# Designing a minibinder for thioredoxin peroxidase

The target is a thioredoxin peroxidase from Bacteroidota, or possibly one domain of it. The site spans helix, strand and loop residues, mixing acidic side chains with lysines and hydrophobic patches.

Target sequence: MSLLLQKAPKFTAPALVNGEIVQNFSLEQYLGKQYVVLFFYPKDFSGVCPTEMWALEESLSAFAEKEAAVVACSTDTEEVHQAWVNTPRDKNGIEGVTFPIIADTAKTIASNFGVLAGYGDLDDEGNATFVGAPIALRGTYIINKEGTVMHESHNFFTIARNIPSVLRELDALRNFEVNGEICLANWKAEMAV

Starting binder, 63 residues: KTYEETIEAFRNAKTEEELRDVLDERDKDYPYNLSDEEYKKYYEQFKKKYVDSFVKRFLELQQ

Backbone model:
């Protein structure tokens, strides 16, 4: 079910923030101050995910210029996130990544955002079971300063995201919210000049 | 099941997929509702005996 025009689901969870584990991370710190670009990804220590994490880090100044924080989330634990940040890039690590990485170990964040690839179920005897993969799809959410989801996308596991496209969607949203202007098809920020 | 058995399974994993499977199985034992003192103890055990062993094998499999 789409979250567009709804408040982002609330949560508190452990996160890795600039190399250090924070136990009670939430998005509340951004309300009234910044846009949030929330980036779900499937797994730490995988082949595709590190390329997105590096692209996000390389683009952090561009997001900051647009008053946006970048926050990532997967179902791996916070100590696995920490190990991944301490692993060199040429070994598929993400050493140098500074933005927060949420540990959705209970899978409830991915589930409430609608990006968990599998789902919980019951067997014929009423016992809890799980169908499919207990990891997140490549979900992207742009949350405005009021905490409302204004853009969402889901990519299949093999389709890494194009960070310039995310920045373009953020620019288009900001152009509307700041300038009151609707962005036409193929609009780019430089065209507004 | 035990940390020692898990560490040995990490050492014996032949592929990154097998290594991730061992990690994913162990993460089912993630402890909720710990006091701050209990969490620090868990964290030190996890990092020294468990996660460091995983990373060592991950790096070996990429050579």
């Amino acid at each position: 079910m789409s979250l567009l025009l709804q408040k982002a689901p609330k949560f508190t969870a452990p996160a890795l923030v600039n190399g250090e584990i924070v136990q009670n991370f939430s998005l509340e710190q951004y309300l009234g101050k910044q846009y949030v670009v929330l980036f779900f990804y499937p797994k730490d220590f995988s082949g595709v995910c590190p390329t997105e994490m590096w692209a996000l880090e390389e683009s952090l100044s561009a997001f900051a210029e647009k008053e946006a924080a970048v926050v990532a989330c997967s179902t791996d634990t916070e100590e696995v996130h920490q190990a991944w940040v301490n692993t060199p890039r040429d070994k598929n690590g993400i050493e140098g990544v500074t933005f927060p990485i949420i540990a959705d170990t209970a899978k409830t964040i991915a589930s409430n955002f609608g990006v968990l690839a599998g789902y919980g179920d019951l067997d014929d005897e009423g016992n809890a079971t799980f169908v499919g993969a207990p990891i997140a799809l490549r979900g992207t959410y742009i949350i405005n300063k009021e905490g409302t989801v204004m853009h969402e996308s889901h990519n299949f596991f093999t389709i890494a995201r194009n960070i310039p496209s995310v920045l373009r969607e953020l620019d288009a949203l900001r152009n509307f919210e700041v300038n009151g202007e609707i962005c036409l098809a193929n609009w780019k920020a430089e065209m507004a000049v | 099941k035990t940390y020692e058995e898990t560490i040995e399974a990490f050492r014996n994993a032949k592929t990154e997929e097998e290594l991730r499977d061992v990690l994913d199985e162990r993460d089912k034992d993630y402890p909720y509702n710990l006091s701050d003192e209990e969490y620090k103890k868990y964290y030190e055990q996890f990092k020294k005996k468990y996660v460091d062993s995983f990373v060592k094998r991950f790096l070996e499999l990429q050579q």

All structures, contacts and binding effects described here come from prediction rather than measurement. Each mutant is built from and compared with the current lead, initially the starting binder. Residues belong to the binder unless marked as the target's.

## 1. What do R20→N, D27→K, Y32→F and L59→A do?

Predicted binding is greatly reduced. With no reliable pose, the cause is uncertain, but N20 cannot keep arginine's salt bridge to target D76, and F32 lacks the hydroxyl of a tyrosine that hydrogen-bonds to target T105 and A106.

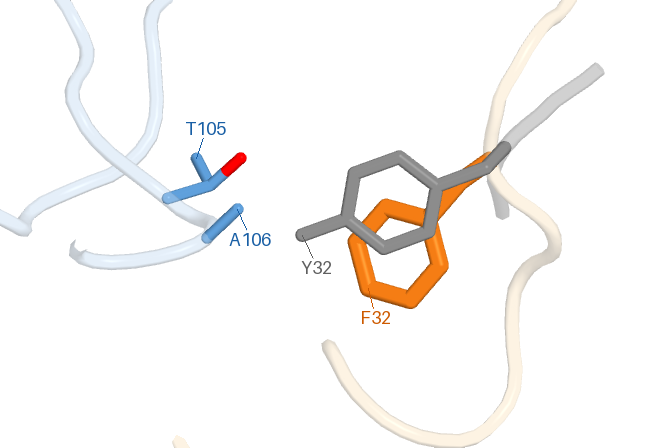
Y32→F overlaid on the earlier pose near target T105 and A106, with the old side chain gray, the new orange and target residues blue. Each close-up shows one of several predicted models, with close polar atoms joined by dashes; the text counts only contacts that most of the models share.

## 2. How do R20→I, Y43→M, F54→E and L59→M fare?

This mutant badly underperforms in silico and cannot be placed confidently. Possible costs include losing the salt bridge to target D76 and bringing a charge against the ring of target F45.

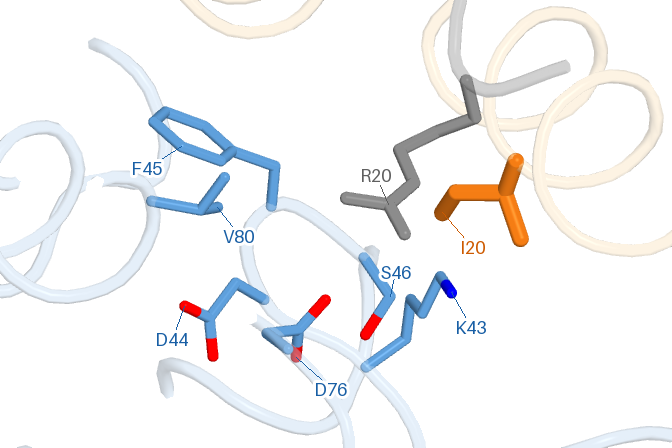
R20→I near target K43, D44 and D76.

## 3. What follows from D27→N, Y30→K, K47→G and F58→W?

Together they are predicted to boost binding greatly, and this mutant becomes the current lead. N27 removes a negative charge near target D76 and rests against target T77. In the loop, K30 trades tyrosine's hydrogen bond to target E78 for salt bridges with target E78 and E79. Both changes plausibly suit this acidic patch.

In helix 3, W58 keeps the contact with target F45 and adds a hydrogen bond to the backbone of target K91, while G47 drops a side chain that only grazed target Q82. Y32 and Y39 lose some hydrogen bonds. This comparison alone cannot divide the credit.

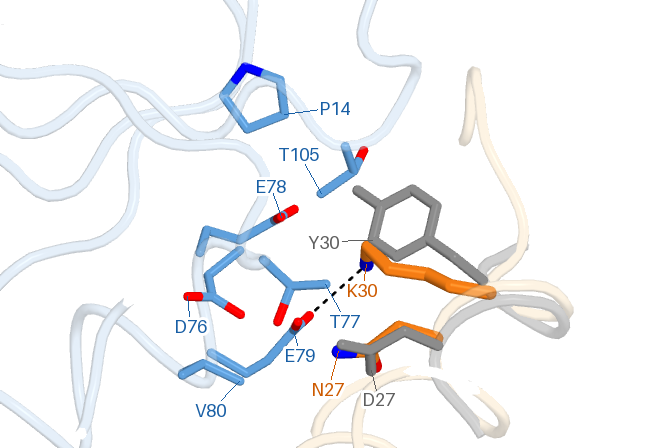
Y30→K and D27→N near target D76, T77, E78 and E79.

## 4. What does G47→K do alone?

Restoring lysine is expected to hurt considerably. It gains contact with target E79, but Y39 loses its packing against target I21, Q23 and E78. Glycine may let helix 3 settle better, which would outweigh an attractive charge pairing.

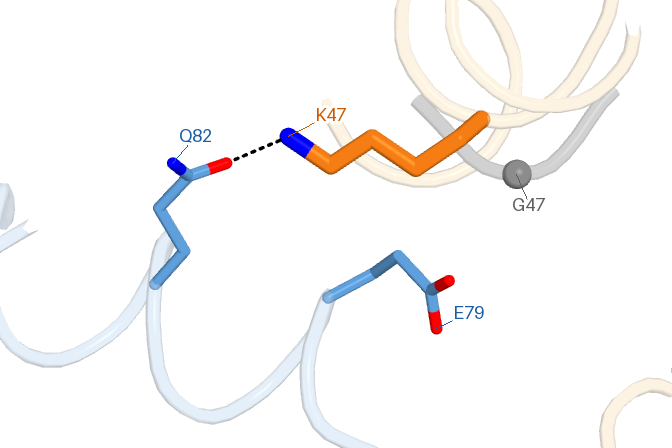
G47→K beside target E79 and Q82.

## 5. What happens with R20→N, Y39→E, Y42→L and F54→V?

They are predicted to weaken binding sharply, and no dependable pose emerges. E39 may be repelled by target E78 and E79, where tyrosine packed, and V54 offers target F45 less surface.

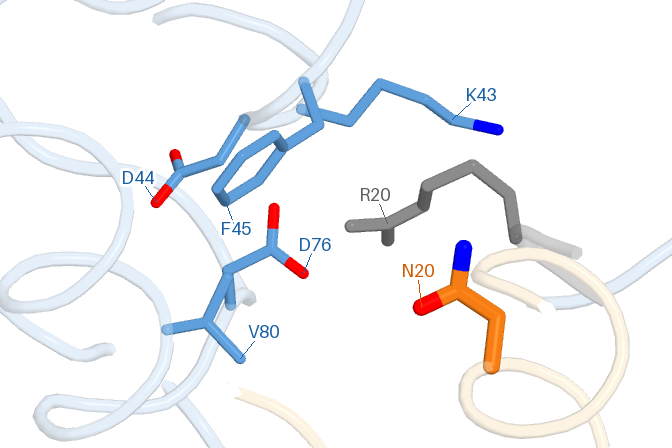
R20→N overlaid on the earlier pose near target K43, D44 and D76.

## 6. How about N27→K, Y39→F, Y43→R and L59→N?

Predicted binding is much reduced, with the binder's position unresolved. The replaced tyrosines both touch target I21 and hydrogen-bond to target E79 and Q82 respectively, so disturbing them may contribute.

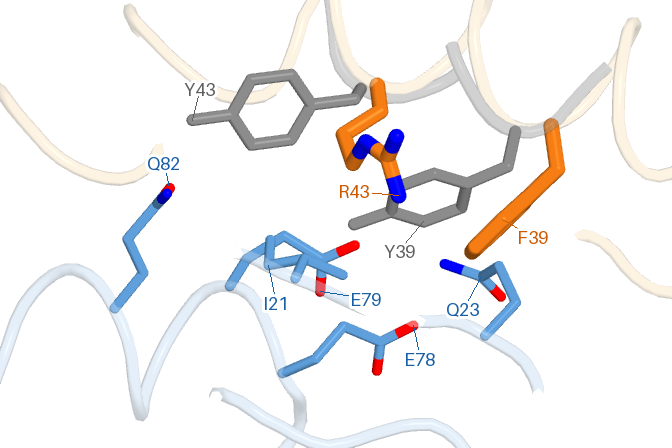
Y39→F and Y43→R overlaid on the earlier pose near target I21, E79 and Q82.

## 7. What is the effect of Q62→E?

It is predicted to diminish binding severely. Glutamine lies against target K91, so a salt bridge might seem available to glutamate, yet the mutant has no trustworthy pose. The contacts do not explain this.

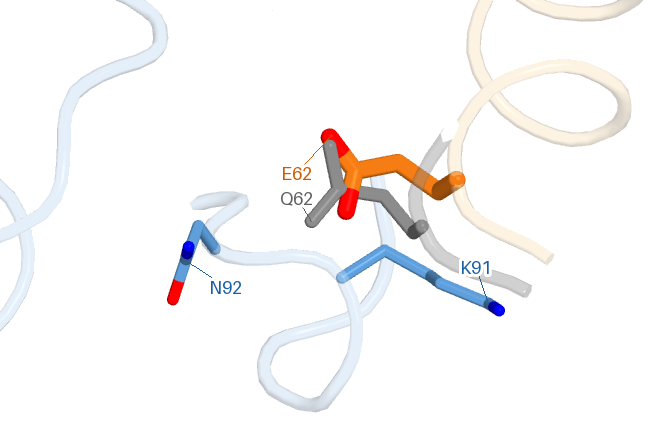
Q62→E beside target K91 and N92.

## 8. Where do D24→N, G47→H, F54→W and Q62→D take the design?

The mutant underperforms by a wide margin in silico. Its placement is uncertain, but it echoes two unfavorable single mutations by adding a side chain at 47 and an acid at 62.

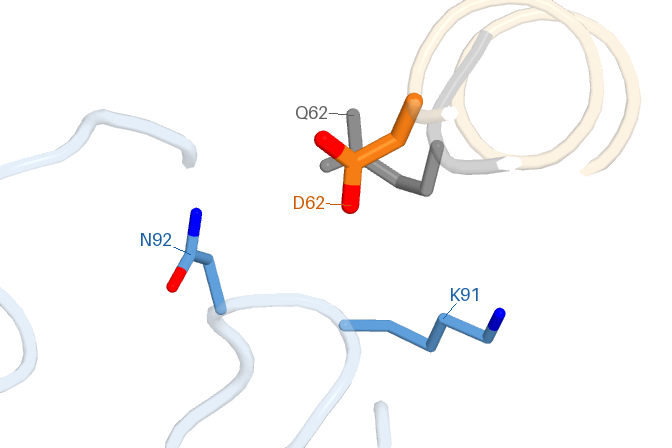
Q62→D overlaid on the earlier pose near target K91 and N92.

## 9. What does R20→Y change?

Predicted binding is sharply reduced. Tyrosine touches target K43 and hydrogen-bonds to the backbones of target D44 and F45, but gives up the salt bridge to target D76. L23 and N27 also lose contact with target V80 and T77 respectively, suggesting that arginine helps seat helix 2.

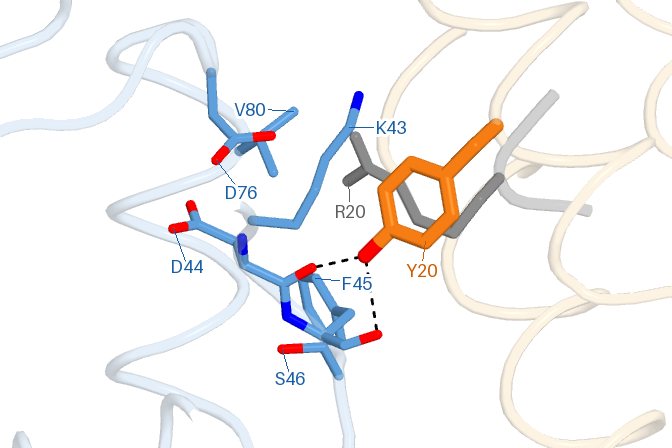
R20→Y among target K43, D44, F45 and D76.

## 10. What comes of Y39→S, Y42→F, Y43→D and V51→G?

They are expected to hurt substantially, and the complex cannot be modelled reliably. The mutations remove rings that cover target I21 and a valine that meets target E79, V80 and A83. D43 may also repel target E79.

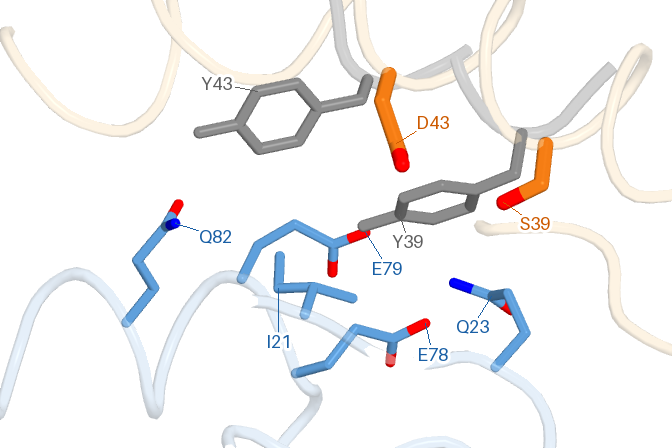
Y39→S and Y43→D overlaid on the earlier pose near target I21, E78 and E79.

## 11. How do K30→R, Y32→H, V55→K and Q62→L perform?

Predicted binding is improved, and all four pass into the current lead. R30 retains the salt bridges to target E78 and E79, and H32 stays against target T105 and A106. K55 exchanges valine's contact with target F45 for hydrogen bonds to target T87 and the backbone of target N86. L62 still touches target K91 and adds a hydrogen bond through its own backbone. These gains apparently outweigh contacts lost by Y43 and V51.

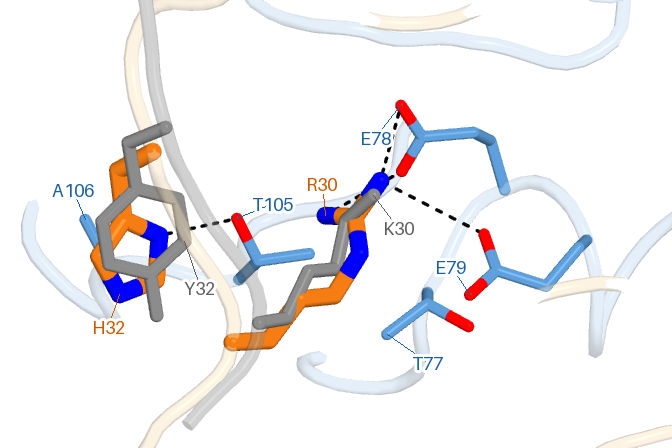
K30→R and Y32→H near target E78, E79, T105 and A106.

## 12. What happens on reverting with L62→Q?

The reversion is predicted to weaken binding greatly. Glutamine still meets target K91, but the backbone hydrogen bond disappears, as do the links from V51 to target V80 and from K55 to target T87. Leucine may better suit the target lysine's hydrocarbon stem, steadying this end of helix 3.

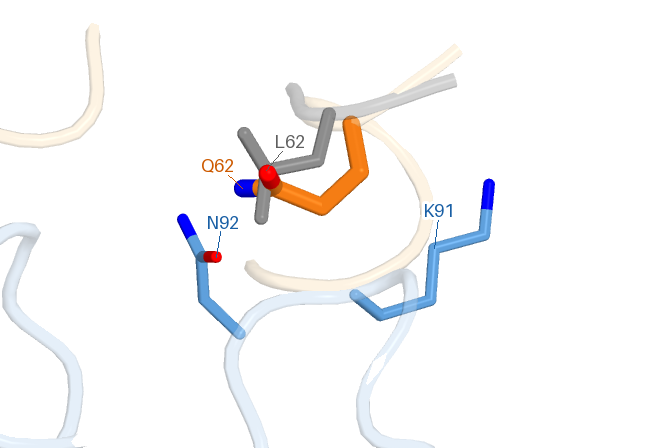
L62→Q beside target K91 and N92.

## 13. How does R26→M fare?

It heavily underperforms in silico, leaving no convincing pose. R26 has no consistent target contact, so the interface offers no explanation.

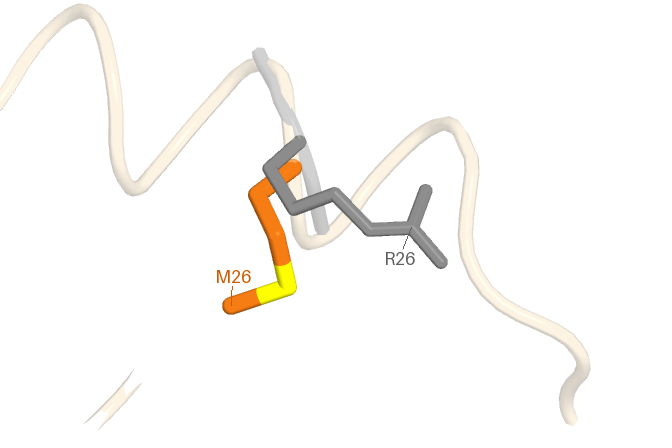
R26→M overlaid on the earlier pose, with no target residue close enough to draw.

## 14. What does R30→H do?

Histidine is predicted to strengthen binding and joins the current lead. Hydrogen bonds replace the salt bridges to target E78 and E79, and packing extends from target T77 to target T105. N27 also gains a hydrogen bond to target D76. The fit of a compact polar ring may matter more here than a full positive charge.

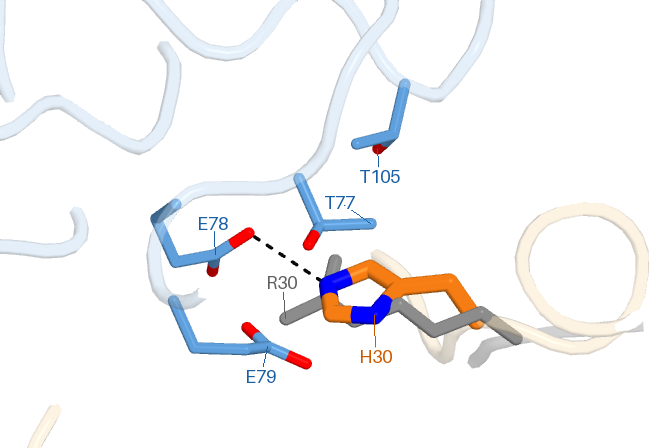
R30→H among target T77, E78, E79 and T105.

## 15. What results from N27→L, S35→T, Y42→M and F54→M?

The set is predicted to diminish binding markedly. The new arrangement is uncertain, but leucine's side chain cannot hydrogen-bond to target D76, and M54 removes an aromatic partner of target F45.

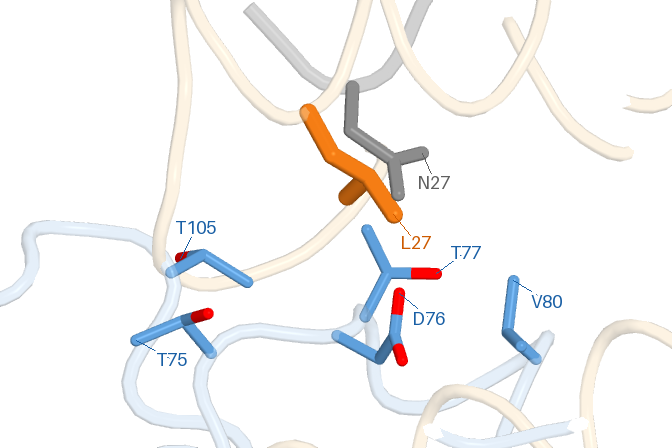
N27→L overlaid on the earlier pose near target D76 and T77.

## 16. How about Y39→Q, Y42→F, G47→H and L62→I?

They are expected to hurt greatly, and yield no reliable placement. Possible causes include losing tyrosine's broad contact with target I21, Q23 and E78, and filling the space that glycine leaves.

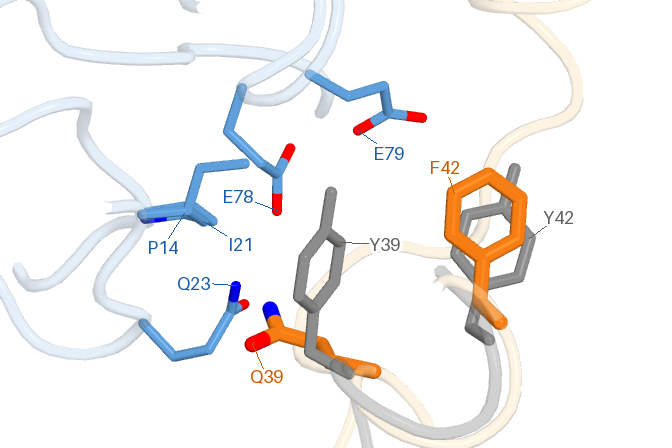
Y39→Q and Y42→F overlaid on the earlier pose near target I21, Q23, E78 and E79.

## 17. What do R20→P, N27→D, Y39→F and V51→A do?

Predicted binding is severely reduced, with the pose in doubt. Proline removes the salt bridge to target D76 and may distort helix 2, while D27 returns a negative charge beside that same aspartate.

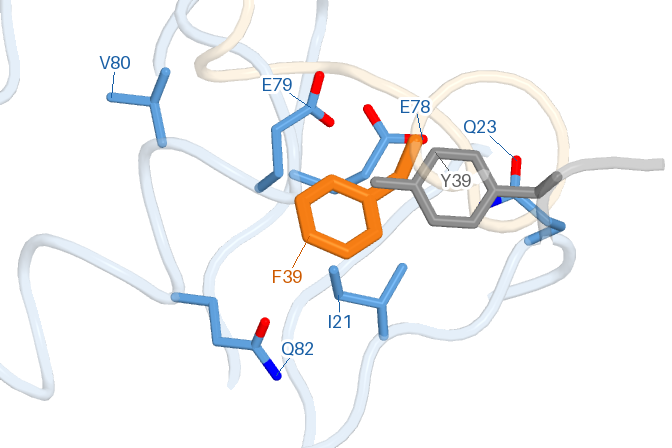
Y39→F overlaid on the earlier pose near target I21, Q23, E78 and E79.

## What this target wants

The best design is mutant 14, which far outperforms the starting binder in silico. It carries D27→N, Y30→H, Y32→H, K47→G, V55→K, F58→W and Q62→L.

Final sequence: KTYEETIEAFRNAKTEEELRDVLDERNKDHPHNLSDEEYKKYYEQFGKKYVDSFKKRWLELLQ

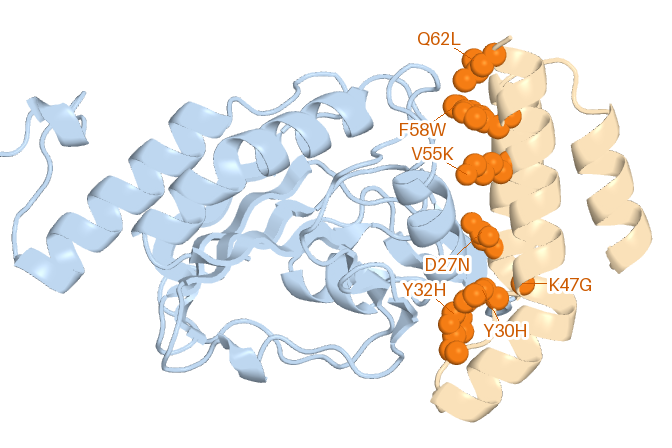
The final complex, with the target pale blue, the binder pale orange and side chains that differ from the start as orange spheres.

Single mutations give the clearest guidance. The predictions favor arginine at 20 to pair with target D76, histidine at 30 to hydrogen-bond with target E78 and E79, glycine at 47, and leucine at 62 against target K91. They also favor keeping R26, for unclear reasons.

Grouped mutations and modelled contacts support the rest more tentatively. They favor hydrogen-bonding side chains at 27 and 32, facing target D76 and T105, and tyrosines at 39 and 43 around target E79. Further along helix 3, they favor valine at 51 against target V80, aromatic rings at 54 and 58 against target F45, and lysine at 55 reaching target N86 and T87.

The predictions argue against adding acids beside the target's acidic patch or at 62, adding bulk at 47, and stripping aromatic packing from helix 3.